# Shaping a nanobody against Csm2

The starting design is a 115-residue nanobody that lies across helices of Csm2, a bacterial CRISPR system Cms protein. All structures and outcomes here come from computer predictions of the interface, not from measurement.

Target: MKMDKDSSLKLANKLSEDAKKIAQLWEGERGASKNKIRKFFSEFRRIERVYKNGGSTDESFYRILPQLKLIISKVYYDSQRSGNSLPMSIKSFFEKEIKSISVKEDFEEFMLYFEAILGFANLKN

Starting nanobody: EVQLVESGGGLVQAGESLRLSCAASGSISSDYAAGWYRQPPGKQREGVAAIISPDNTWYAESVKGRFAISKANAKNTVYLQMNSLRPEDTAVYYCKVYDGNDHYWGQGTQVTVSS

The predicted pose of the binder on its target:
């Protein structure tokens, strides 16, 4: 199926310009720990592997969708436990993006987006 | 050199609204990101809201649904609409602008919400 020009341009901007600006916001935040953020990325990667091993079908996506939604509460729980809370911009980003995932294409796009942000970000250990 | 000037602070009663403005002077990219932060009395500065575009905004849980961040690129101005204000919203509010690799802070504006 051919993606129209407007959709392709929006995705390109999201993975480049928007991702760079979000990385910049995260770099400026106290508590934007590289290790903590990459731990969450690893959890998304694990879920993505389960999804792909299931054939990247709608069925395999709906099977992992509850695990994706559970990450919202893990973000808030981990921040409270560690005493070194993730900054607002990162917690709100995860909540907003995960809430927006309803079909497999949303999840696939989110994984690209998060990876792009991490590629731009110079986070502290 | 970019300078940020916050305005719109003041003393209000609980339940009222205020609109903060943050005007950037000098040469700044129209493709900037921005945020509002606040420092309550005796506490550390905390993030309140952030924006890169109308569809990309983020809020602290304590202000979600009550505060709205926006920007007017033609005016190089960032806004924070604060509705249903509470005494715990009392703080010095700072705007911050991210322009490429540069970060700019305003000097702050006092918001005081009386019960």
């Amino acid at each position: 199926m051919k993606m129209d020009k407007d959709s392709s341009l929006k995705l390109a901007n999201k993975l480049s310009e928007d991702a760079k600006k979000i990385a910049q916001l995260w770099e400026g935040e106290r508590g934007a720990s590289k290790n903590k953020i990459r731990k969450f990325f690893s959890e998304f990667r694990r879920i993505e592997r389960v999804y792909k091993n299931g054939g990247s079908t709608d069925e395999s996506f709906y099977r992992i969708l509850p695990q994706l939604k559970l990450i919202i509460s893990k973000v808030y729980y981990d921040s409270q436990r560690s005493g070194n809370s993730l900054p607002m911009s990162i917690k709100s980003f995860f909540e907003k993006e995960i809430k927006s995932i309803s079909v497999k294409e949303d999840f696939e796009e989110f994984m690209l987006y998060f990876e792009a942000i991490l590629g731009f970000a110079n986070l502290k250990n | 050199e970019v300078q940020l000037v916050e305005s719109g602070g003041g003393l209000v009663q609980a339940g009222e609204s205020l609109r903060l403005s943050c005007a950037a002077s000098g040469s700044i990219s129209s493709d900037y990101a921005a945020g509002w932060y606040r420092q309550p009395p005796g506490k550390q500065r905390e993030g309140v809201a952030a924006i890169i575009s109308p569809d990309n905004t983020w809020y602290a849980e304590s202000v979600k649904g009550r505060f709205a961040i926006s920007k007017a690129n033609a005016k190089n101005t960032v806004y924070l609409q604060m509705n249903s204000l509470r005494p715990e919203d009392t703080a010095v509010y700072y705007c911050k602008v991210y322009d490429g690799n540069d970060h700019y802070w305003g000097q702050g504006t006092q918001v005081t919400v009386s019960s």

Numbering is sequential along each chain, not by an antibody scheme. The binder's CDR2 loop sets I52 against target D18, K21 and I22, and W58 against target I22, L25, S92 and F93. CDR1 meets target K21, while CDR3 reaches Q24, L25 and G28. From the framework, Y37 hydrogen-bonds to target E29, and K64 forms a salt bridge with target E95.

## Trial 1

Q: Binder Y98 rests on target Q24 and L25, while A33 and D102 make no steady contact. What does A33G/Y98W/D102H do?

A: It ranks about the same, so the starting design stays. W98 adds packing and a hydrogen bond at target K21, but binder A50 leaves target L25. Gains and losses may cancel.

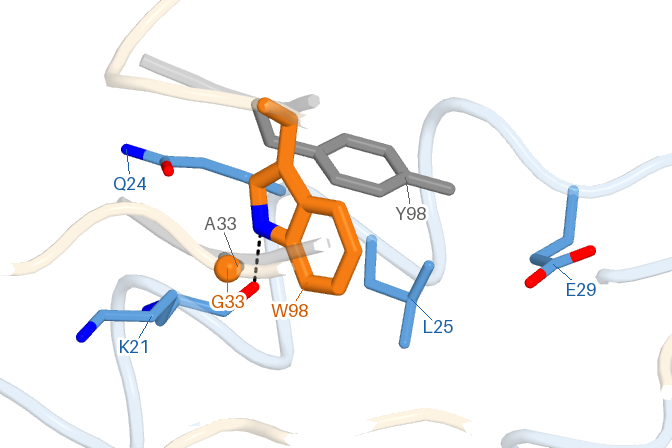
Y98W and A33G near target K21, Q24, L25 and E29, with old side chains gray, new ones orange and target residues blue. Dashes in these pictures mark polar contacts in a single prediction; a bond that most other predictions lack is treated as absent in the text.

## Trial 2

Q: Binder D31 forms a salt bridge with target K21, while Y59 and G100 make backbone hydrogen bonds to target S92 and Q24. How does D31E/Y59I/G100S fare?

A: It ranks far worse and is dropped. No reliable pose emerges, so contacts cannot show which replacement matters.

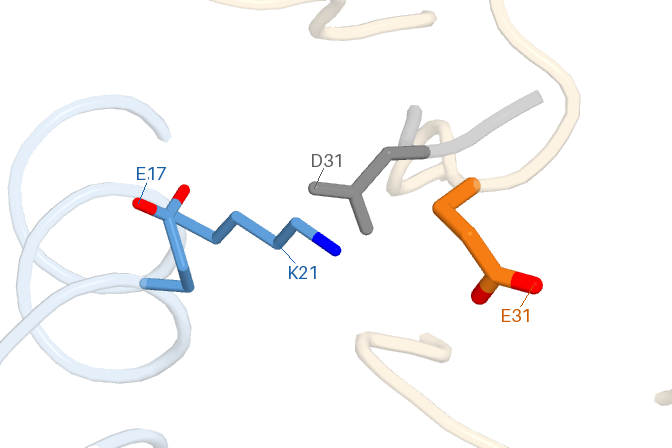
D31E beside target E17 and K21.

## Trial 3

Q: D31W/I52R/W58F changes the binder's salt bridge to target K21 and both residues resting on target I22. What follows?

A: A far poorer predicted binder, with uncertain placement. R52 could bring positive charge close to target K21 just as the acidic D31 disappears, but that is inference.

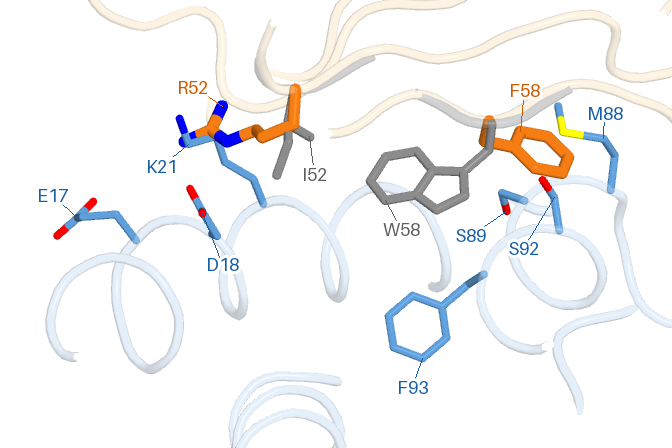
W58F and I52R, laid onto the earlier pose, near target D18, K21, S92 and F93.

## Trial 4

Q: Binder Y59 bonds through its backbone to target S92, and Y98 lies on target Q24 and L25. Where does Y59H/Y98W rank?

A: Far worse than the start. H59 has no steady contact, binder W58 leaves target I22, and binder Y37 loses its bond to target E29. W98 makes the same contacts as in trial 1, so suspicion falls on Y59H.

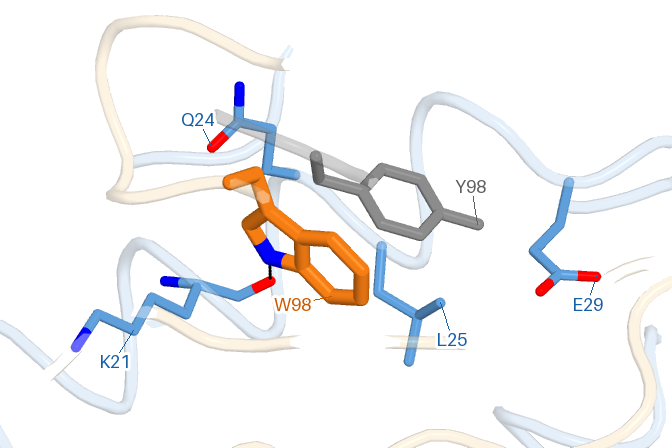
Y98W beside target K21, Q24, L25 and E29.

## Trial 5

Q: D31M/Y59V alters the binder's partners for target K21 and S92. What happens?

A: The design ranks far worse, and its position cannot be trusted. Methionine cannot form a salt bridge, and valine removes an aromatic ring; either might contribute.

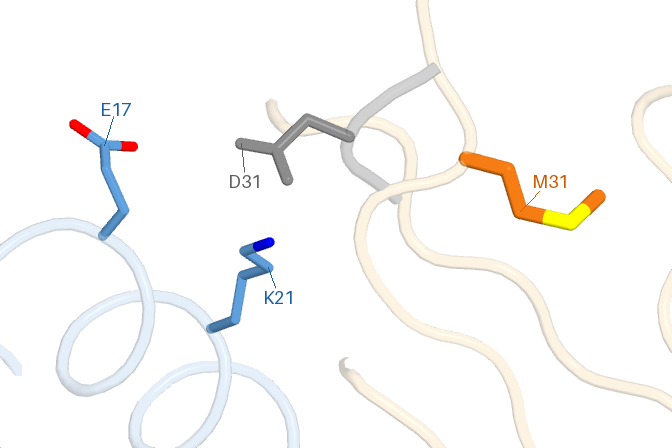
D31M, laid onto the earlier pose, beside target E17 and K21.

## Trial 6

Q: Binder D31 pairs with target K21, T57 makes a backbone bond to target K96, and Y98 covers target Q24 and L25. How does D31E/T57W/Y98F compare?

A: It is a much poorer predicted binder. F98 preserves the packing, but E31 makes only a backbone bond to target K21, and W57 merely grazes target K96. Losing the salt bridge and the bond at position 57 may explain the drop.

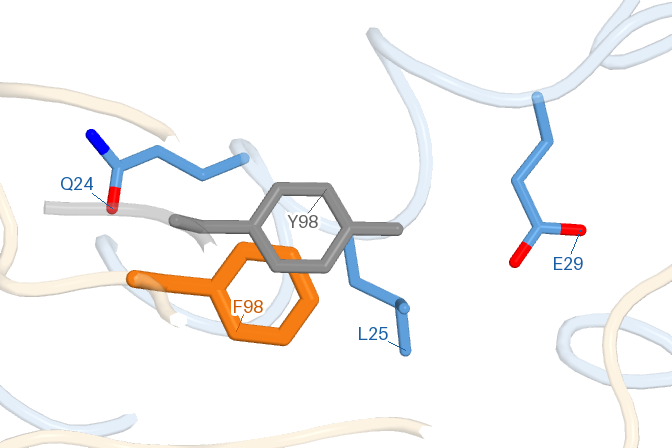
Y98F beside target Q24, L25 and E29.

## Trial 7

Q: In CDR3, G100 has a backbone bond to target Q24, and D102 has no steady partner. What comes of G100I/D102S?

A: It ranks far worse, with no dependable pose. Glycine permits backbone angles that other residues resist, which this loop may need.

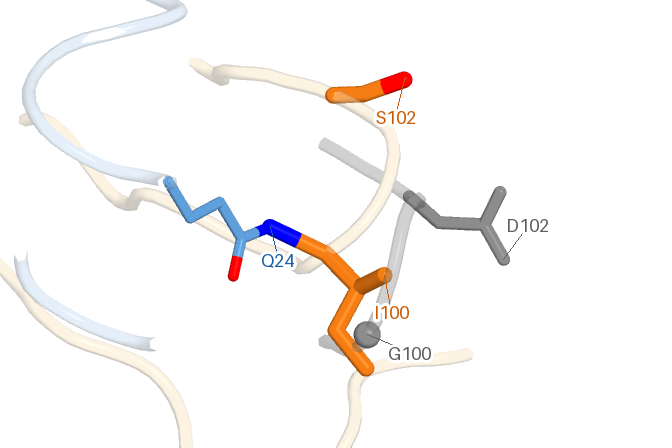
G100I and D102S near target Q24.

## Trial 8

Q: Binder N56 brushes target D18, K96 and Y113, while D99 grazes target Q24 and G100 bonds to it. What about N56V/D99K/G100T?

A: This is a far poorer predicted binder, and its placement is unresolved. The glycine is again replaced, but the other replacements cloud the cause.

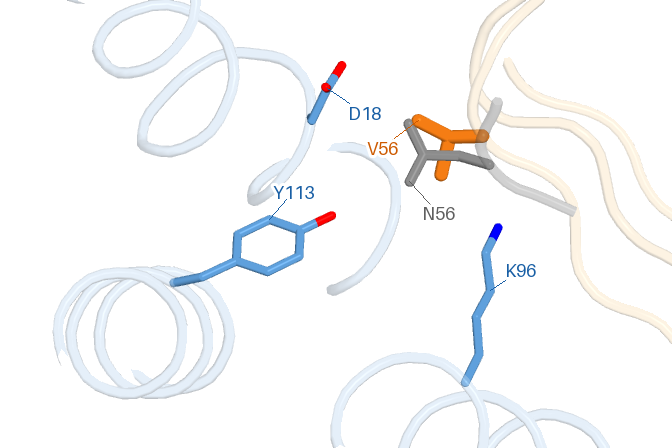
N56V near target D18, K96 and Y113.

## Trial 9

Q: Binder A34 has no steady contact, while Y59 and G100 bond to target S92 and Q24. How does A34V/Y59L/G100N rank?

A: Far worse, so the start remains the best design so far. Without a credible pose, the only clue is that positions 59 and 100 also change in earlier setbacks.

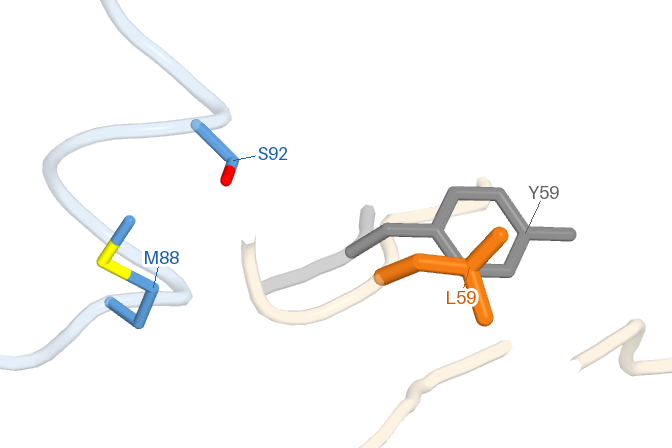
Y59L beside target M88 and S92.

## Trial 10

Q: Binder Y32 and S53 have no steady contacts, and W58 lies against target I22, L25, S92 and F93. What does Y32F/S53N/W58Y do?

A: It ranks better, and all three replacements carry forward. N53 hydrogen-bonds to target D18, while F32 stays uninvolved. Y58 keeps target I22, S92 and F93 and adds K96, as binder I52 picks up target L25. The new polar bond and the redistributed packing may both help.

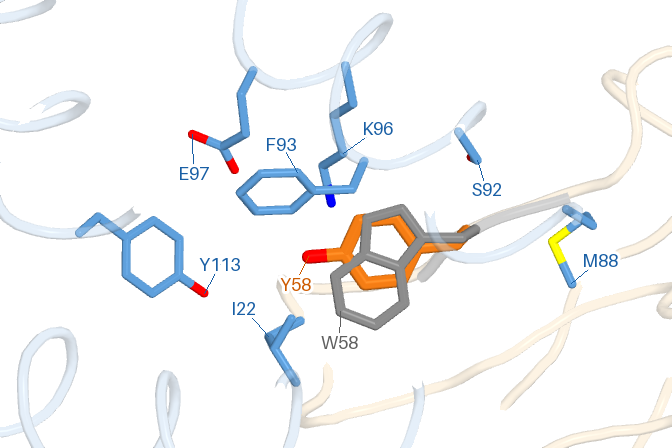
W58Y among target I22, M88, S92, F93 and K96.

## Trial 11

Q: Binder Y98 still rests on target Q24 and L25, and D102 has no steady partner. How does Y98P/D102R fare?

A: It is a better predicted binder and becomes the best design so far. P98 touches only target Q24, and R102 finds no steady contact. Elsewhere, binder A33 reaches target L25, binder K96 pairs with target E29, and binder H103 bonds to the backbone of target E27, though binder D55 and G100 lose their backbone bonds. Proline may reshape CDR3, and arginine may suit the acidic target loop, but neither is tested alone.

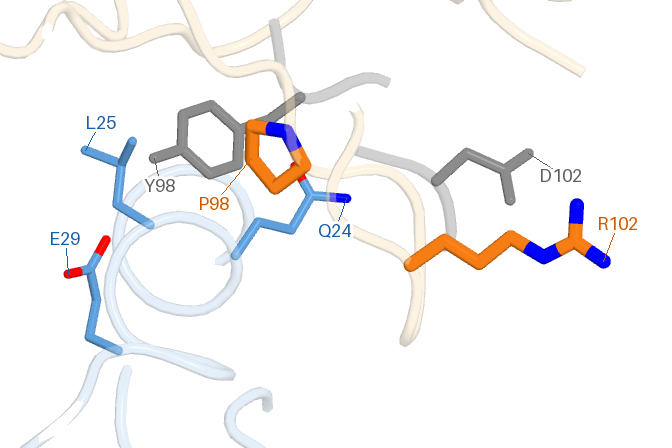
Y98P and D102R near target Q24, L25 and E29.

## Trial 12

Q: Binder N56 now bonds to target Y113, T57 bonds to target K96, and Y58 sits on target I22, S92, F93 and K96. What follows from N56Q/T57W/Y58R?

A: The design ranks far worse, lacks a reliable pose and is set aside. Arginine may be a poor match for a partly hydrophobic patch bordered by lysine.

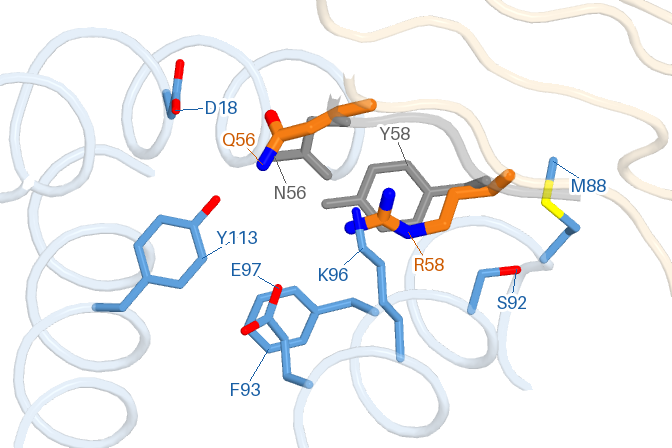
Y58R and N56Q near target D18, F93, K96 and Y113.

## Trial 13

Q: Binder A33 touches target L25, while D99 and N101 have no steady partners. Where does A33I/D99S/N101K land?

A: It ranks better, and all three replacements are kept. I33 spans target K21, Q24 and L25, plausibly filling space that alanine leaves open. S99 and K101 make no steady contacts, though their added net positive charge could matter near target E27 and E29. Binder N56 loses its bond to target Y113.

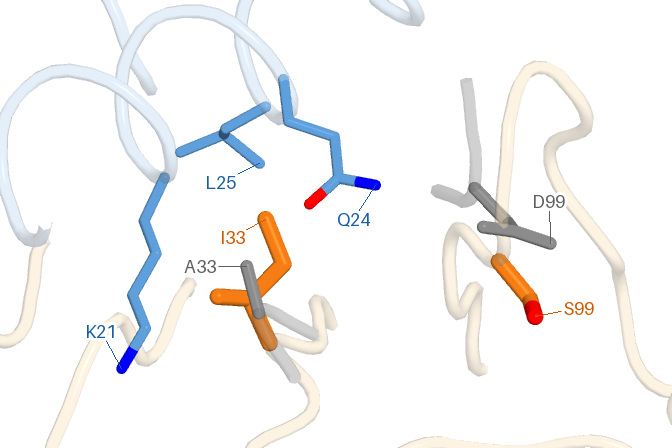
A33I and D99S near target K21, Q24 and L25.

## Trial 14

Q: Binder I33 covers target K21, Q24 and L25, and Y59 bonds to target S92. What does I33V/Y59F change?

A: The ranking barely moves, so the trial 13 design stays. V33 gives up target Q24 but holds K21 and L25. F59 keeps the backbone bond, suggesting that tyrosine's hydroxyl is dispensable.

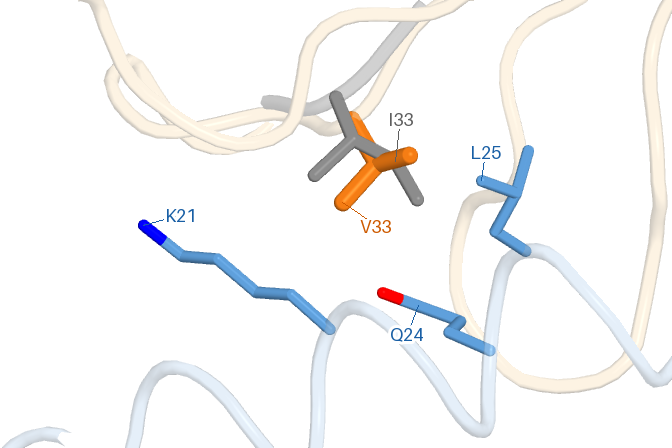
I33V beside target K21, Q24 and L25.

## Trial 15

Q: Binder N53 bonds to target D18, Y58 lies on target I22, S92, F93 and K96, and Y59 bonds to target S92. How does N53R/Y58T/Y59R compare?

A: It is a far poorer predicted binder. R53 gains a salt bridge to target D18 and R59 keeps the backbone bond, but T58 retains only target S92. Binder I52 leaves target L25, and binder K64 loses target E95. The new charge pair apparently cannot offset these losses.

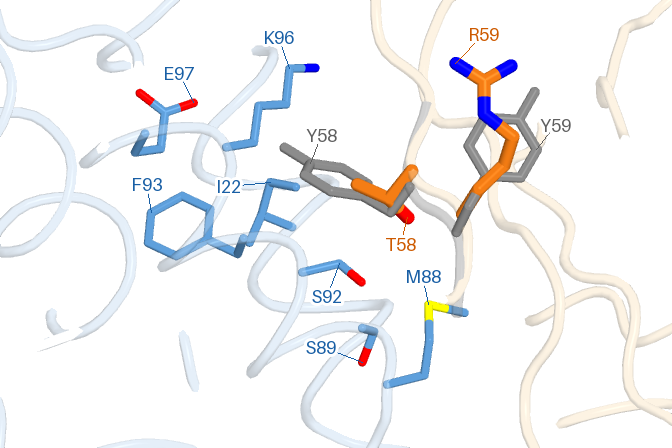
Y58T and Y59R near target I22, S92, F93 and K96.

## Trial 16

Q: Binder Y58 fills the patch at target I22 and F93, Y59 bonds to target S92, and G100 now just brushes target Q24. What does Y58S/Y59F/G100D do?

A: It ranks far worse. D100 hydrogen-bonds to target Q24, but S58 and F59 only skim the surface, and binder N53 loses target D18. Since F59 is tolerated in trial 14, the missing ring at 58 or the missing glycine is the likelier cause.

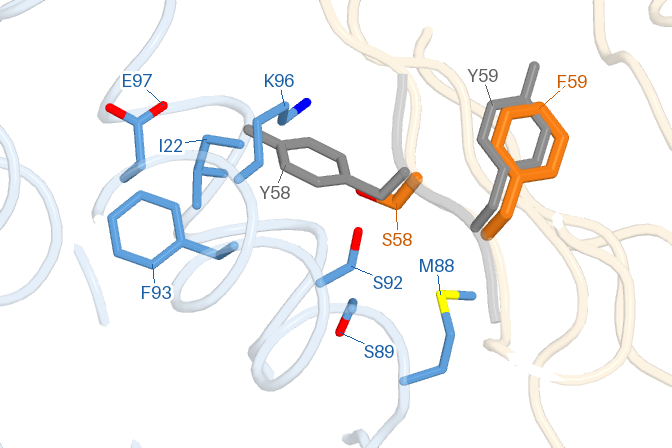
Y58S and Y59F near target I22, M88, S92 and F93.

## What this target wants

The best design overall comes from trial 13 and carries Y32F/A33I/S53N/W58Y/Y98P/D99S/N101K/D102R. It ranks far better than the start, with a confidently predicted interface.

Final nanobody: EVQLVESGGGLVQAGESLRLSCAASGSISSDFIAGWYRQPPGKQREGVAAIINPDNTYYAESVKGRFAISKANAKNTVYLQMNSLRPEDTAVYYCKVPSGKRHYWGQGTQVTVSS

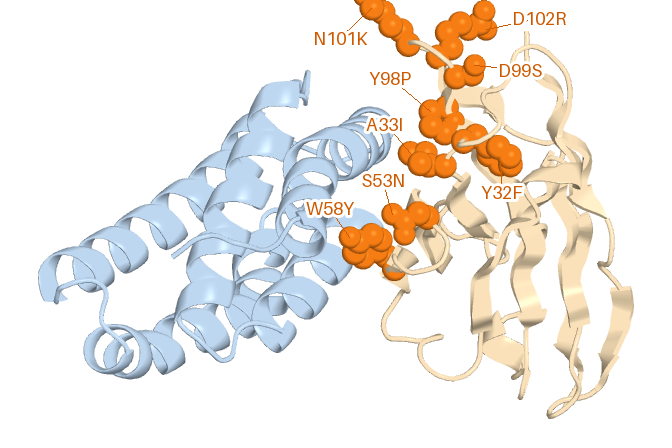
The final complex, with the target pale blue, the binder pale orange and side chains that differ from the start as orange spheres.

The predictions favor hydrophobic cover over target K21, I22, L25 and F93: isoleucine or valine at binder position 33, isoleucine at 52 and tyrosine at 58. Around that core, they favor polar partners, with binder D31 at target K21, N53 at target D18, Y37 at target E29 and K64 at target E95. Position 59 appears to suit tyrosine or phenylalanine, and CDR3 does well with P98 and a more positive charge.

The predictions disfavor small or charged residues at binder position 58, tryptophan at 57, and replacing D31 or G100. Because every trial combines replacements, these preferences are inferred from patterns, not isolated effects.